# Designing a minibinder against S-adenosyl-L-homocysteine hydrolase

The target is S-adenosyl-L-homocysteine hydrolase from Erythrobacteraceae, possibly just one domain of it. Its binding site is almost entirely helical and mixes hydrophobic side chains with polar and charged ones, including several arginines.

Target sequence: MVMATALGAATMTAPAQANAGSTTGFDQAHSLRSLDIMLMVTSLRCRSGPHDFRSDYNNFSAVQSAHLNAAGRTLRRSFAASYGETNPARALDRMGVKIANSYGDGHPWLNCAQLQQAARELSQSPDVDHLANKARYLLSARRPLEQPAVPRQIAQSQPVQIAYNMTADWEQRP

Starting minibinder, 76 residues: MSFEEELRRRFRDRPLLAILLGYIAEASSAEQARDMGRFVRARIAAFGDDDVDEDLRALDRLVERYARYLERRERR

Predicted complex (target, then binder):
């Protein structure tokens, strides 16, 4: 009774080719910069109410400054490599204007109390990937909603379901 | 010339900064304007690319002029 186990030899170390200039690197940096601008703008809008979170945003900015600064450098390098771009700093500023204007009327589905809690939780993010995942969730144009009944509805994928559970307390209202 | 027009003129090459500073025009008191000015000041170093000191001096002058205007308005 001998089972042929000819499959045990593949050391599938995918090449560790995490490239700093990859599309993944740009998307992550874009999310982090957009998050920073969104929180800054919304904190200014929330300044007059009971949930002025400018101090919480300042703390987030300070604690995560290494990741936020690295994101800015990555974006500037990407713009500098773009065909026809002669002023990467202006390109980065234009991106920032677009984001700031998107939140000029406030966050589309988070109120000031929820944004305050978000800023506090983001200060606790343990690494850049965790921070970027939260950024993408918070930057969604609309609250993630249960999809209408769709054939072969994707079972709430485990990663997405986990993200929902982690952010469910962000929907609390006073 | 309005405070908003001065911001747009002074920071025409920094439109993101001009947007952030524009929130100061919504201040309801001199104290609020100065407090918001301090908040935006902290952001210039994080988002400034060149000549941060020049932007900081310009910010300080504009915010203080606006705060003094609000003080005069309040006393009327």
């Amino acid at each position: 009774m001998v089972m042929a186990t000819a499959l045990g030899a593949a050391t599938m170390t995918a090449p560790a080719q995490a490239n700093a200039g990859s599309t993944t690197g740009f998307d992550q940096a874009h999310s982090l910069r957009s998050l920073d601008i969104m929180l800054m703008v919304t904190s200014l809008r929330c300044r007059s109410g009971p949930h002025d979170f400018r101090s919480d945003y300042n703390n987030f900015s300070a604690v995560q400054s290494a990741h936020l600064n690295a994101a800015g450098r990555t974006l500037r390098r990407s713009f500098a490599a773009s065909y026809g771009e002669t002023n990467p700093a202006r390109a980065l500023d234009r991106m920032g204007v677009k984001i700031a204007n998107s939140y000029g009327d406030g966050h589309p589905w988070l109120n000031c109390a929820q944004l305050q809690q978000a800023a506090r939780e983001l200060s606790q993010s343990p690494d850049v990937d965790h921070l970027a995942n939260k950024a993408r969730y918070l930057l969604s144009a609309r609250r993630p909603l249960e999809q209408p009944a769709v054939p072969r509805q994707i079972a709430q994928s485990q990663p997405v379901q986990i993200a929902y559970n982690m952010t469910a307390d962000w929907e609390q209202r006073p | 010339m309005s405070f908003e027009e001065e911001l747009r003129r002074r920071f025409r090459d920094r439109p993101l900064l001009a947007i952030l500073l524009g929130y100061i025009a919504e201040a309801s008191s001199a104290e609020q304007a100065r407090d918001m000015g301090r908040f935006v000041r902290a952001r210039i170093a994080a988002f400034g690319d060149d000549d941060v000191d020049e932007d900081l001096r310009a910010l300080d002058r504009l915010v203080e002029r606006y705060a003094r205007y609000l003080e005069r308005r309040e006393r009327r």

Nothing here is measured: the structures are predictions, and each change in binding comes from a computer model's assessment of them. Every variant mutates the binder and is compared with the baseline, the best design so far.

## Variant 1

What happens when helix 2 takes L to W at position 16 and Y to F at position 23?

The variant is predicted to bind more weakly. L16 lies against the target's G96 and V97 and makes a backbone hydrogen bond to D93. W16 reaches M40 as well but loses that bond, while F23 keeps the target's L44 and lets go of R45. The binder shifts, perhaps to accommodate the larger ring, though the mutations cannot be judged separately.

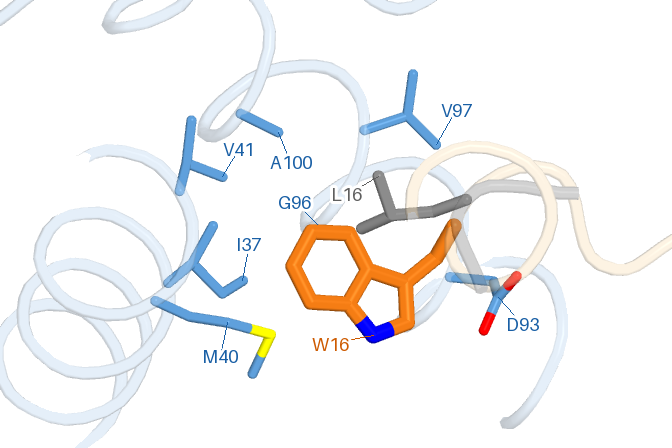
L to W at position 16 near the target's M40, D93, G96 and V97, with the old side chain gray, the new one orange and target residues blue. These views use one predicted model apiece and draw its polar contacts as dashes; only those that persist from model to model count as bonds in the text.

## Variant 2

How does the binder fare with Y to E at position 23 and F to Y at position 39?

It is far inferior by the score. E23 gains a salt bridge to the target's R47 but gives up the tyrosine's contact with R45. On helix 3, Y39 gains a hydrogen bond to the target's S43 and loses M40. Burying a charge beside the target's L44 may be costly, but this pair does not isolate the cause.

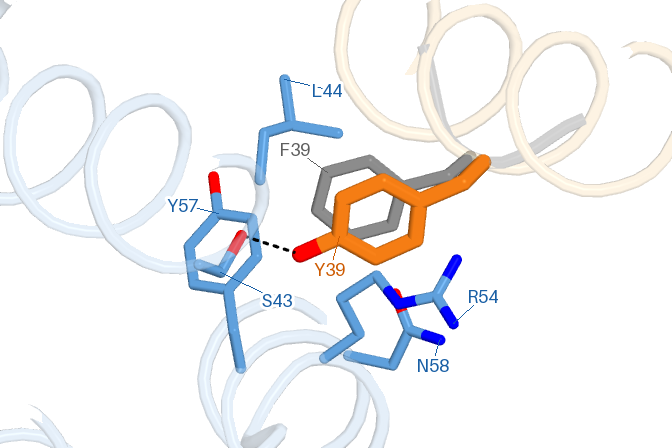
F to Y at position 39 among the target's S43, L44, R54, Y57 and N58.

## Variant 3

What follows from E to I at position 26, in helix 2?

Predicted binding weakens. E26 forms a salt bridge with the target's R47, whereas isoleucine only grazes that arginine, and the binder moves. The cost could come from the missing charge, the branched hydrophobic replacement or the altered pose.

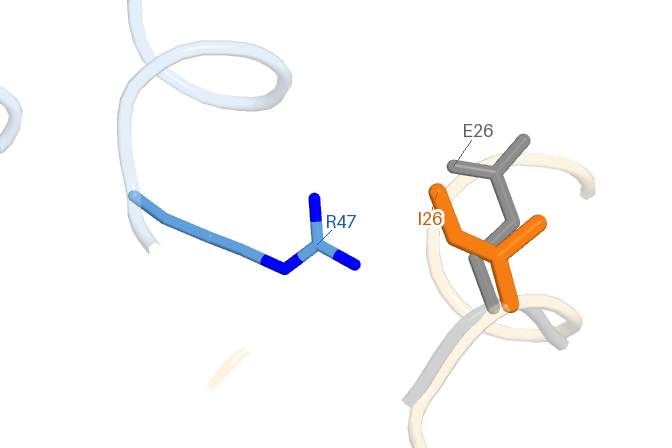
E to I at position 26 beside the target's R47.

## Variant 4

What if helix 3 takes F to Y at position 39 and F to L at position 47?

This variant is predicted to bind much more tightly and becomes the baseline. Y39 stays against the target's L44 and R54, loses touch with M40, Y57 and N58, and gains a hydrogen bond to S43. The smaller L47 keeps the target's R33 and M40 but leaves I37.

As the binder resettles, its L20 and V40 meet the target's L44, and its D49 forms a salt bridge with R33. The gain belongs to the pair, but it suggests that E23 was the liability in variant 2.

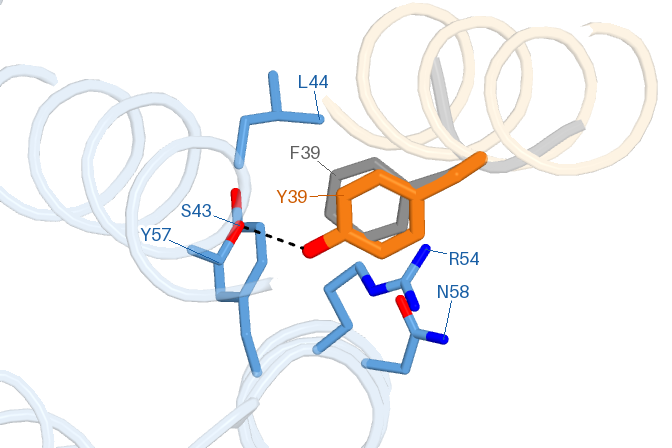
F to Y at position 39 with the target's S43, L44, R54, Y57 and N58.

## Variant 5

Where do M to A at position 36 and Y to F at position 39 leave the design?

They leave it far inferior by the score. In helix 3, M36 rests against the target's R47, and alanine makes no lasting contact. F39 keeps the target's L44 and R54 and adds Y57, but has no hydroxyl for S43. The pose also shifts, and either mutation could contribute.

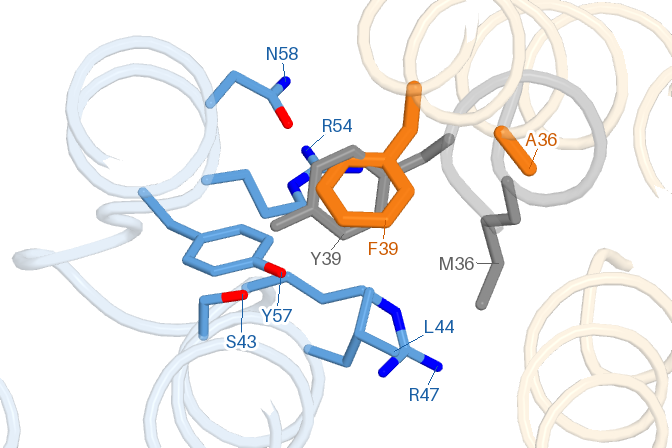
M to A at position 36 and Y to F at position 39, near the target's S43, L44, R47 and R54.

## Variant 6

How does helix 2 respond to Y to F at position 23 and E to G at position 26?

The score is essentially unchanged, and the baseline stays. F23 covers the target's L44 and R45 as tyrosine does, so the hydroxyl seems dispensable. G26 gives up contact with the target's I162 and the salt bridge to R47. That bridge appears optional here, so lost charge alone may not explain variant 3.

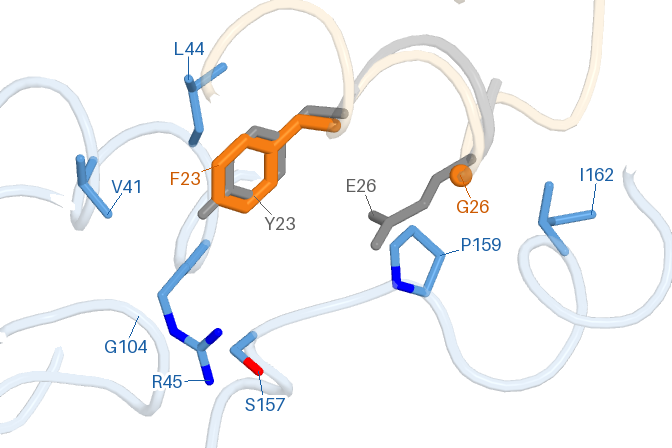
Y to F at position 23 and E to G at position 26, with target residues including V41, L44, R45 and I162.

## Variant 7

What is the effect of D to Q at position 13 with Y to Q at position 39?

Much weaker binding is predicted. In the loop before helix 2, Q13 replaces a salt bridge to the target's R90 with a neutral hydrogen bond. Q39 still bonds to the target's S43 but lacks a ring, and the binder's L20 and V40 both leave L44. Keeping the S43 bond is thus not enough to offset the lost charge, the lost ring or both.

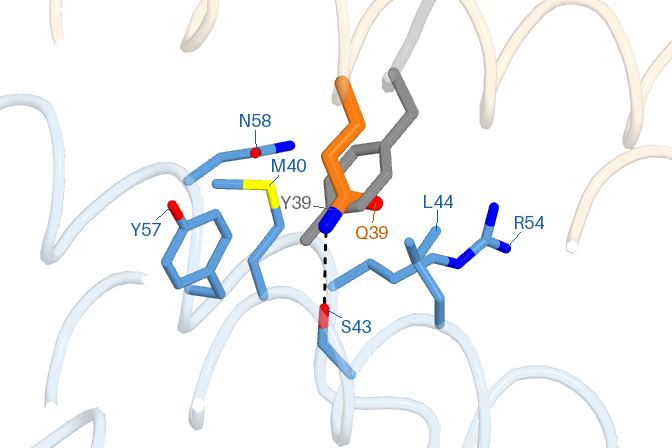
Y to Q at position 39 near the target's M40, S43, L44, R54, Y57 and N58.

## Variant 8

What does M to A at position 36 do alone?

The result is far inferior by the score. Alanine loses the methionine's contact with the target's R47, and the binder's L20 parts from L44. A long, flexible, nonpolar side chain probably suits the hydrocarbon stem of arginine. This mutation could account for much of the loss in variant 5.

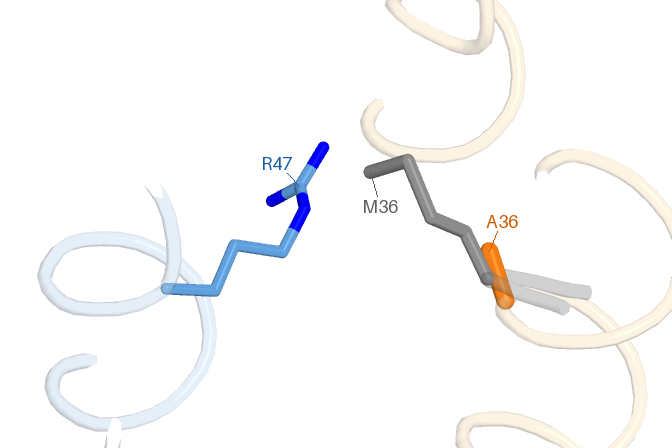
M to A at position 36 beside the target's R47.

## Variant 9

What comes of L to A at position 16 and R to H at position 43?

The variant is far inferior by the score, and the model cannot place it reliably. In the baseline, L16 touches the target's I37 and G96. R43, in helix 3, lies along the target's M40 and Y57 and hydrogen-bonds to N58 and S61. Shortening both side chains plausibly removes two supports, but the new contacts are unknown.

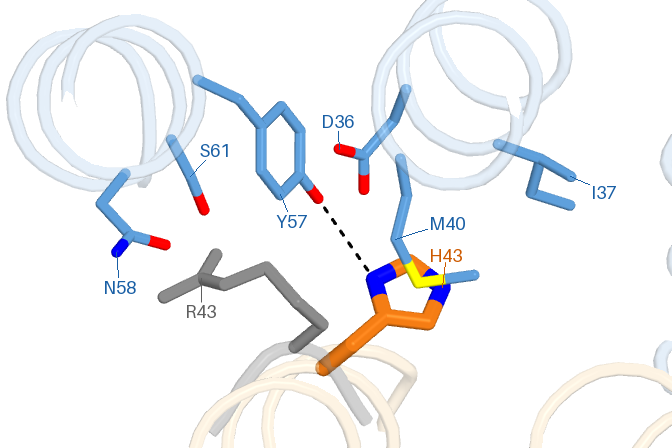
R to H at position 43 with the target's M40, Y57, N58 and S61.

## Variant 10

How does Y to F at position 39 perform by itself?

It is predicted to bind more weakly. Phenylalanine retains the target's L44 and R54 and picks up Y57, but cannot hydrogen-bond to S43. The binder's L16 and L20 also lose contacts. Since only a hydroxyl is removed, that group appears useful, perhaps by fixing the ring's position.

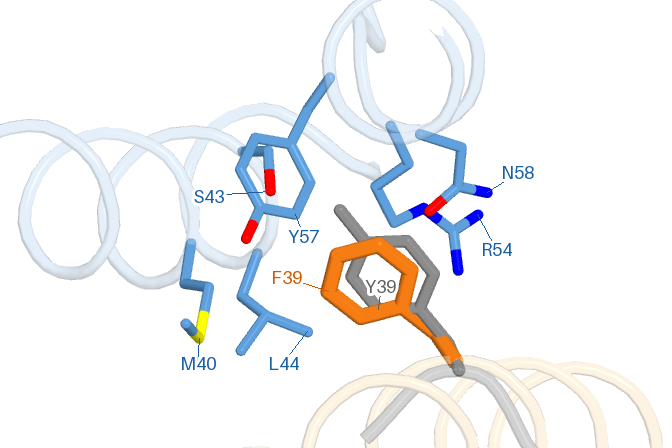
Y to F at position 39 near the target's S43, L44, R54 and Y57.

## Variant 11

And R to Q at position 43?

Predicted binding falls sharply. Glutamine still touches the target's M40 but loses Y57 and the hydrogen bonds to N58 and S61. Arginine probably fits because it combines a long stem for packing with a tip that donates several hydrogen bonds.

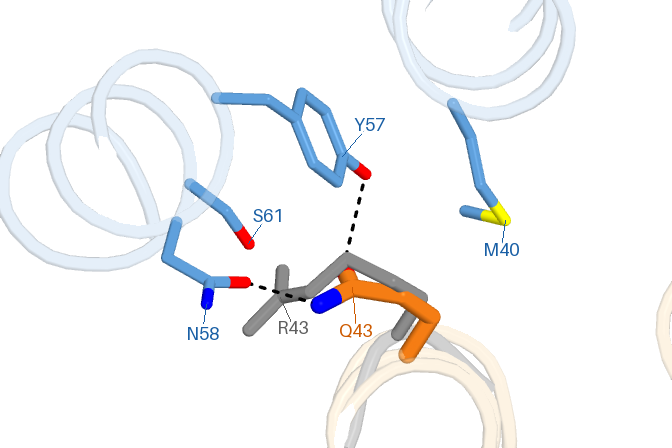
R to Q at position 43 among the target's M40, Y57, N58 and S61.

## Variant 12

Does D to E at position 13 alter the prediction?

The two designs are about level by the score, so the baseline is retained. Both acids form a salt bridge with the target's R90. The loop and the flexible arginine can apparently absorb the extra length.

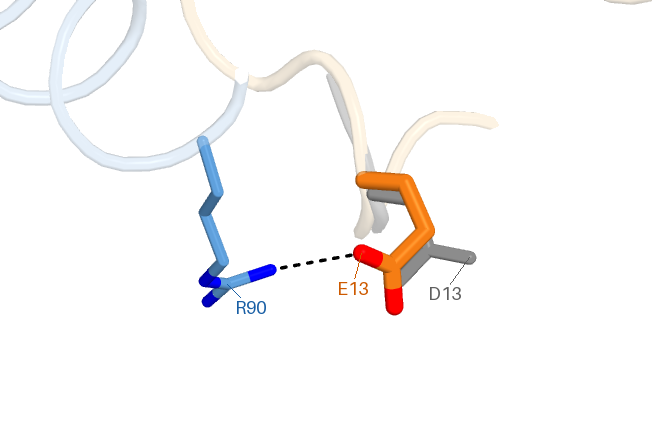
D to E at position 13 beside the target's R90.

## Variant 13

What results from S to T at position 2 with Y to F at position 39?

This pair is predicted to bind far more weakly. Near the binder's N-terminus, S2 brushes the target's T167 and W170, while T2 rests on A168. F39 again forfeits the hydrogen bond to the target's S43. The loss exceeds that of variant 10, and the contacts do not clearly explain why.

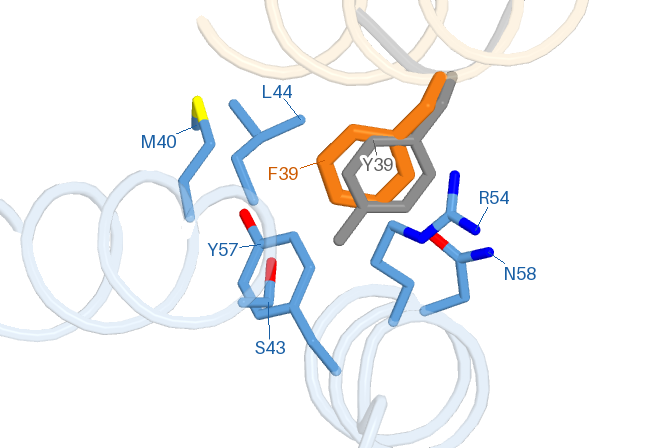
Y to F at position 39 with the target's S43, L44, R54, Y57 and N58.

## Variant 14

How do M to P at position 36 and R to I at position 72 compare with the baseline?

They are far inferior by the score, and no trustworthy placement emerges. R72, in helix 4, has no stable target contact to lose, whereas M36 supports the target's R47. Proline removes that long side chain and may also distort helix 3. It is the likelier cause, though I72 is not tested alone.

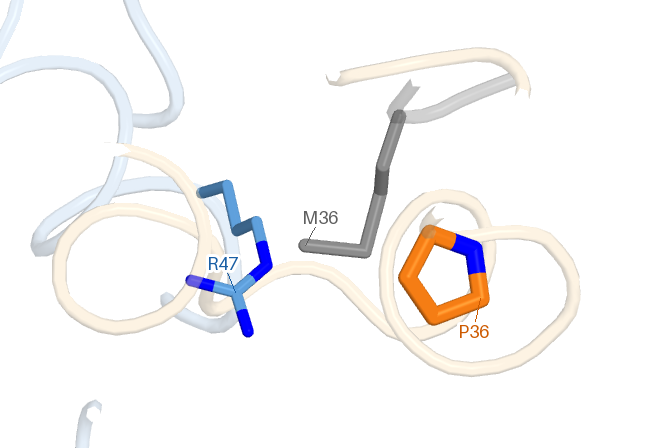
M to P at position 36 near the target's R47, with the variant overlaid on the baseline's pose.

## Variant 15

What about I to T at position 19, in helix 2?

The model predicts weaker binding. I19 sits snugly on the target's V97 and A100, while threonine only skims them and N101. A smaller, more polar side chain is probably a poorer cover for this hydrophobic patch.

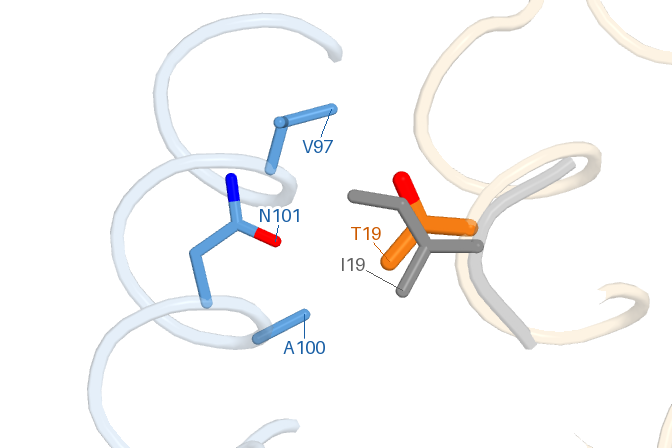
I to T at position 19 beside the target's V97, A100 and N101.

## Variant 16

What happens with E to Q at position 4 and Y to S at position 39?

By the score, the variant is far inferior. In helix 1, Q4 loses only a faint contact with the target's N165. S39 touches the target's Y57 and hydrogen-bonds to N58, but abandons S43, L44 and R54. The binder's L20 and V40 leave L44 too. Losing the ring is the more plausible cause, although the mutations are not separated.

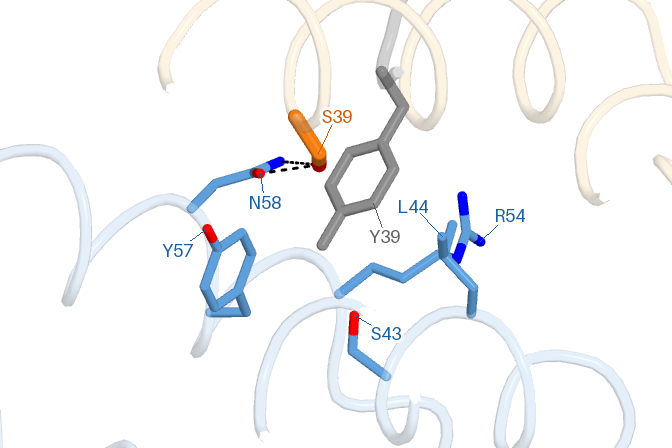
Y to S at position 39 among the target's S43, L44, R54, Y57 and N58.

## Variant 17

What does I to V at position 24, in helix 2, bring?

The variant is predicted to bind more tightly and becomes the baseline. Neither side chain makes lasting contact with the target. The pose shifts: the binder's L16 regains the target's V97, L20 leaves L44, and F3 and Y66 leave W170. Altered packing within the binder may be responsible, but the contacts do not explain the gain.

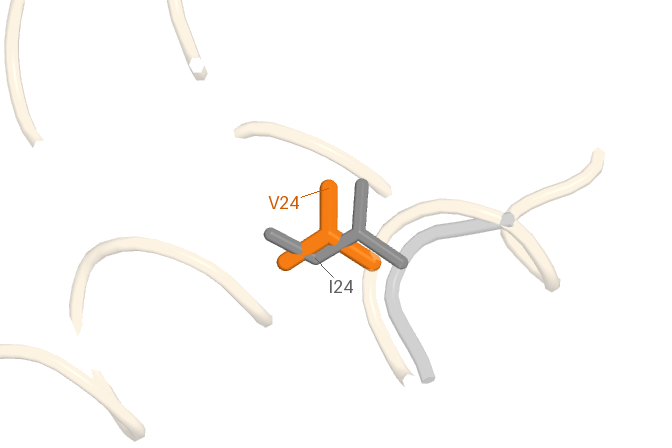
I to V at position 24, with no target residue close enough to be drawn.

## The resulting design

Variant 17 is the best overall and is far superior to the start by the score, with a confidently predicted interface. It carries I to V at position 24, F to Y at position 39 and F to L at position 47.

Final sequence: MSFEEELRRRFRDRPLLAILLGYVAEASSAEQARDMGRYVRARIAALGDDDVDEDLRALDRLVERYARYLERRERR

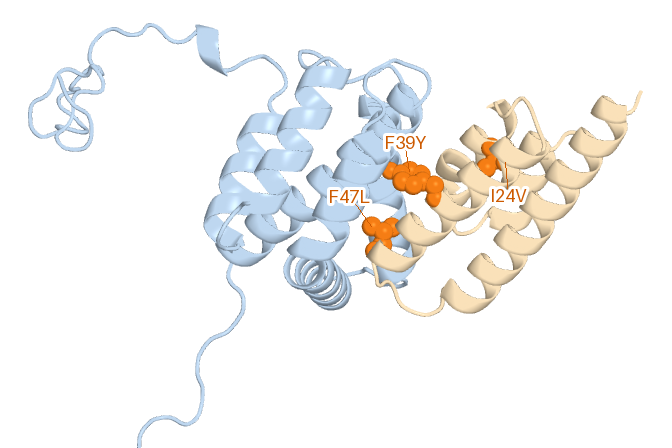
The final complex, with the target pale blue, the binder pale orange and the mutated side chains as orange spheres.

## What this target wants from a binder

The predictions place the clearest demands on helix 3. They favor methionine at position 36 against the target's R47, and tyrosine at 39, with its ring on L44 and R54 and its hydroxyl at S43. At 43 they favor arginine, which spans the target's M40 and Y57 to bond with N58 and S61. Leucine at 47 suits the target's R33, I37 and M40, though it is tested only alongside Y39.

On helix 2, the model favors hydrophobic cover: leucine at 16 and isoleucine at 19 over the target's V97, and an aromatic ring at 23 on L44. Valine is preferred to isoleucine at 24, apparently for indirect reasons. Either acid at 13 pairs with the target's R90, while the salt bridge from 26 seems dispensable.

The predictions argue against shortening 36 or 43, removing the hydroxyl at 39, placing threonine at 19 or using isoleucine at 26. With less certainty, because the evidence comes from paired mutations, they also disfavor tryptophan or alanine at 16, glutamate at 23, proline at 36 and loss of the ring at 39.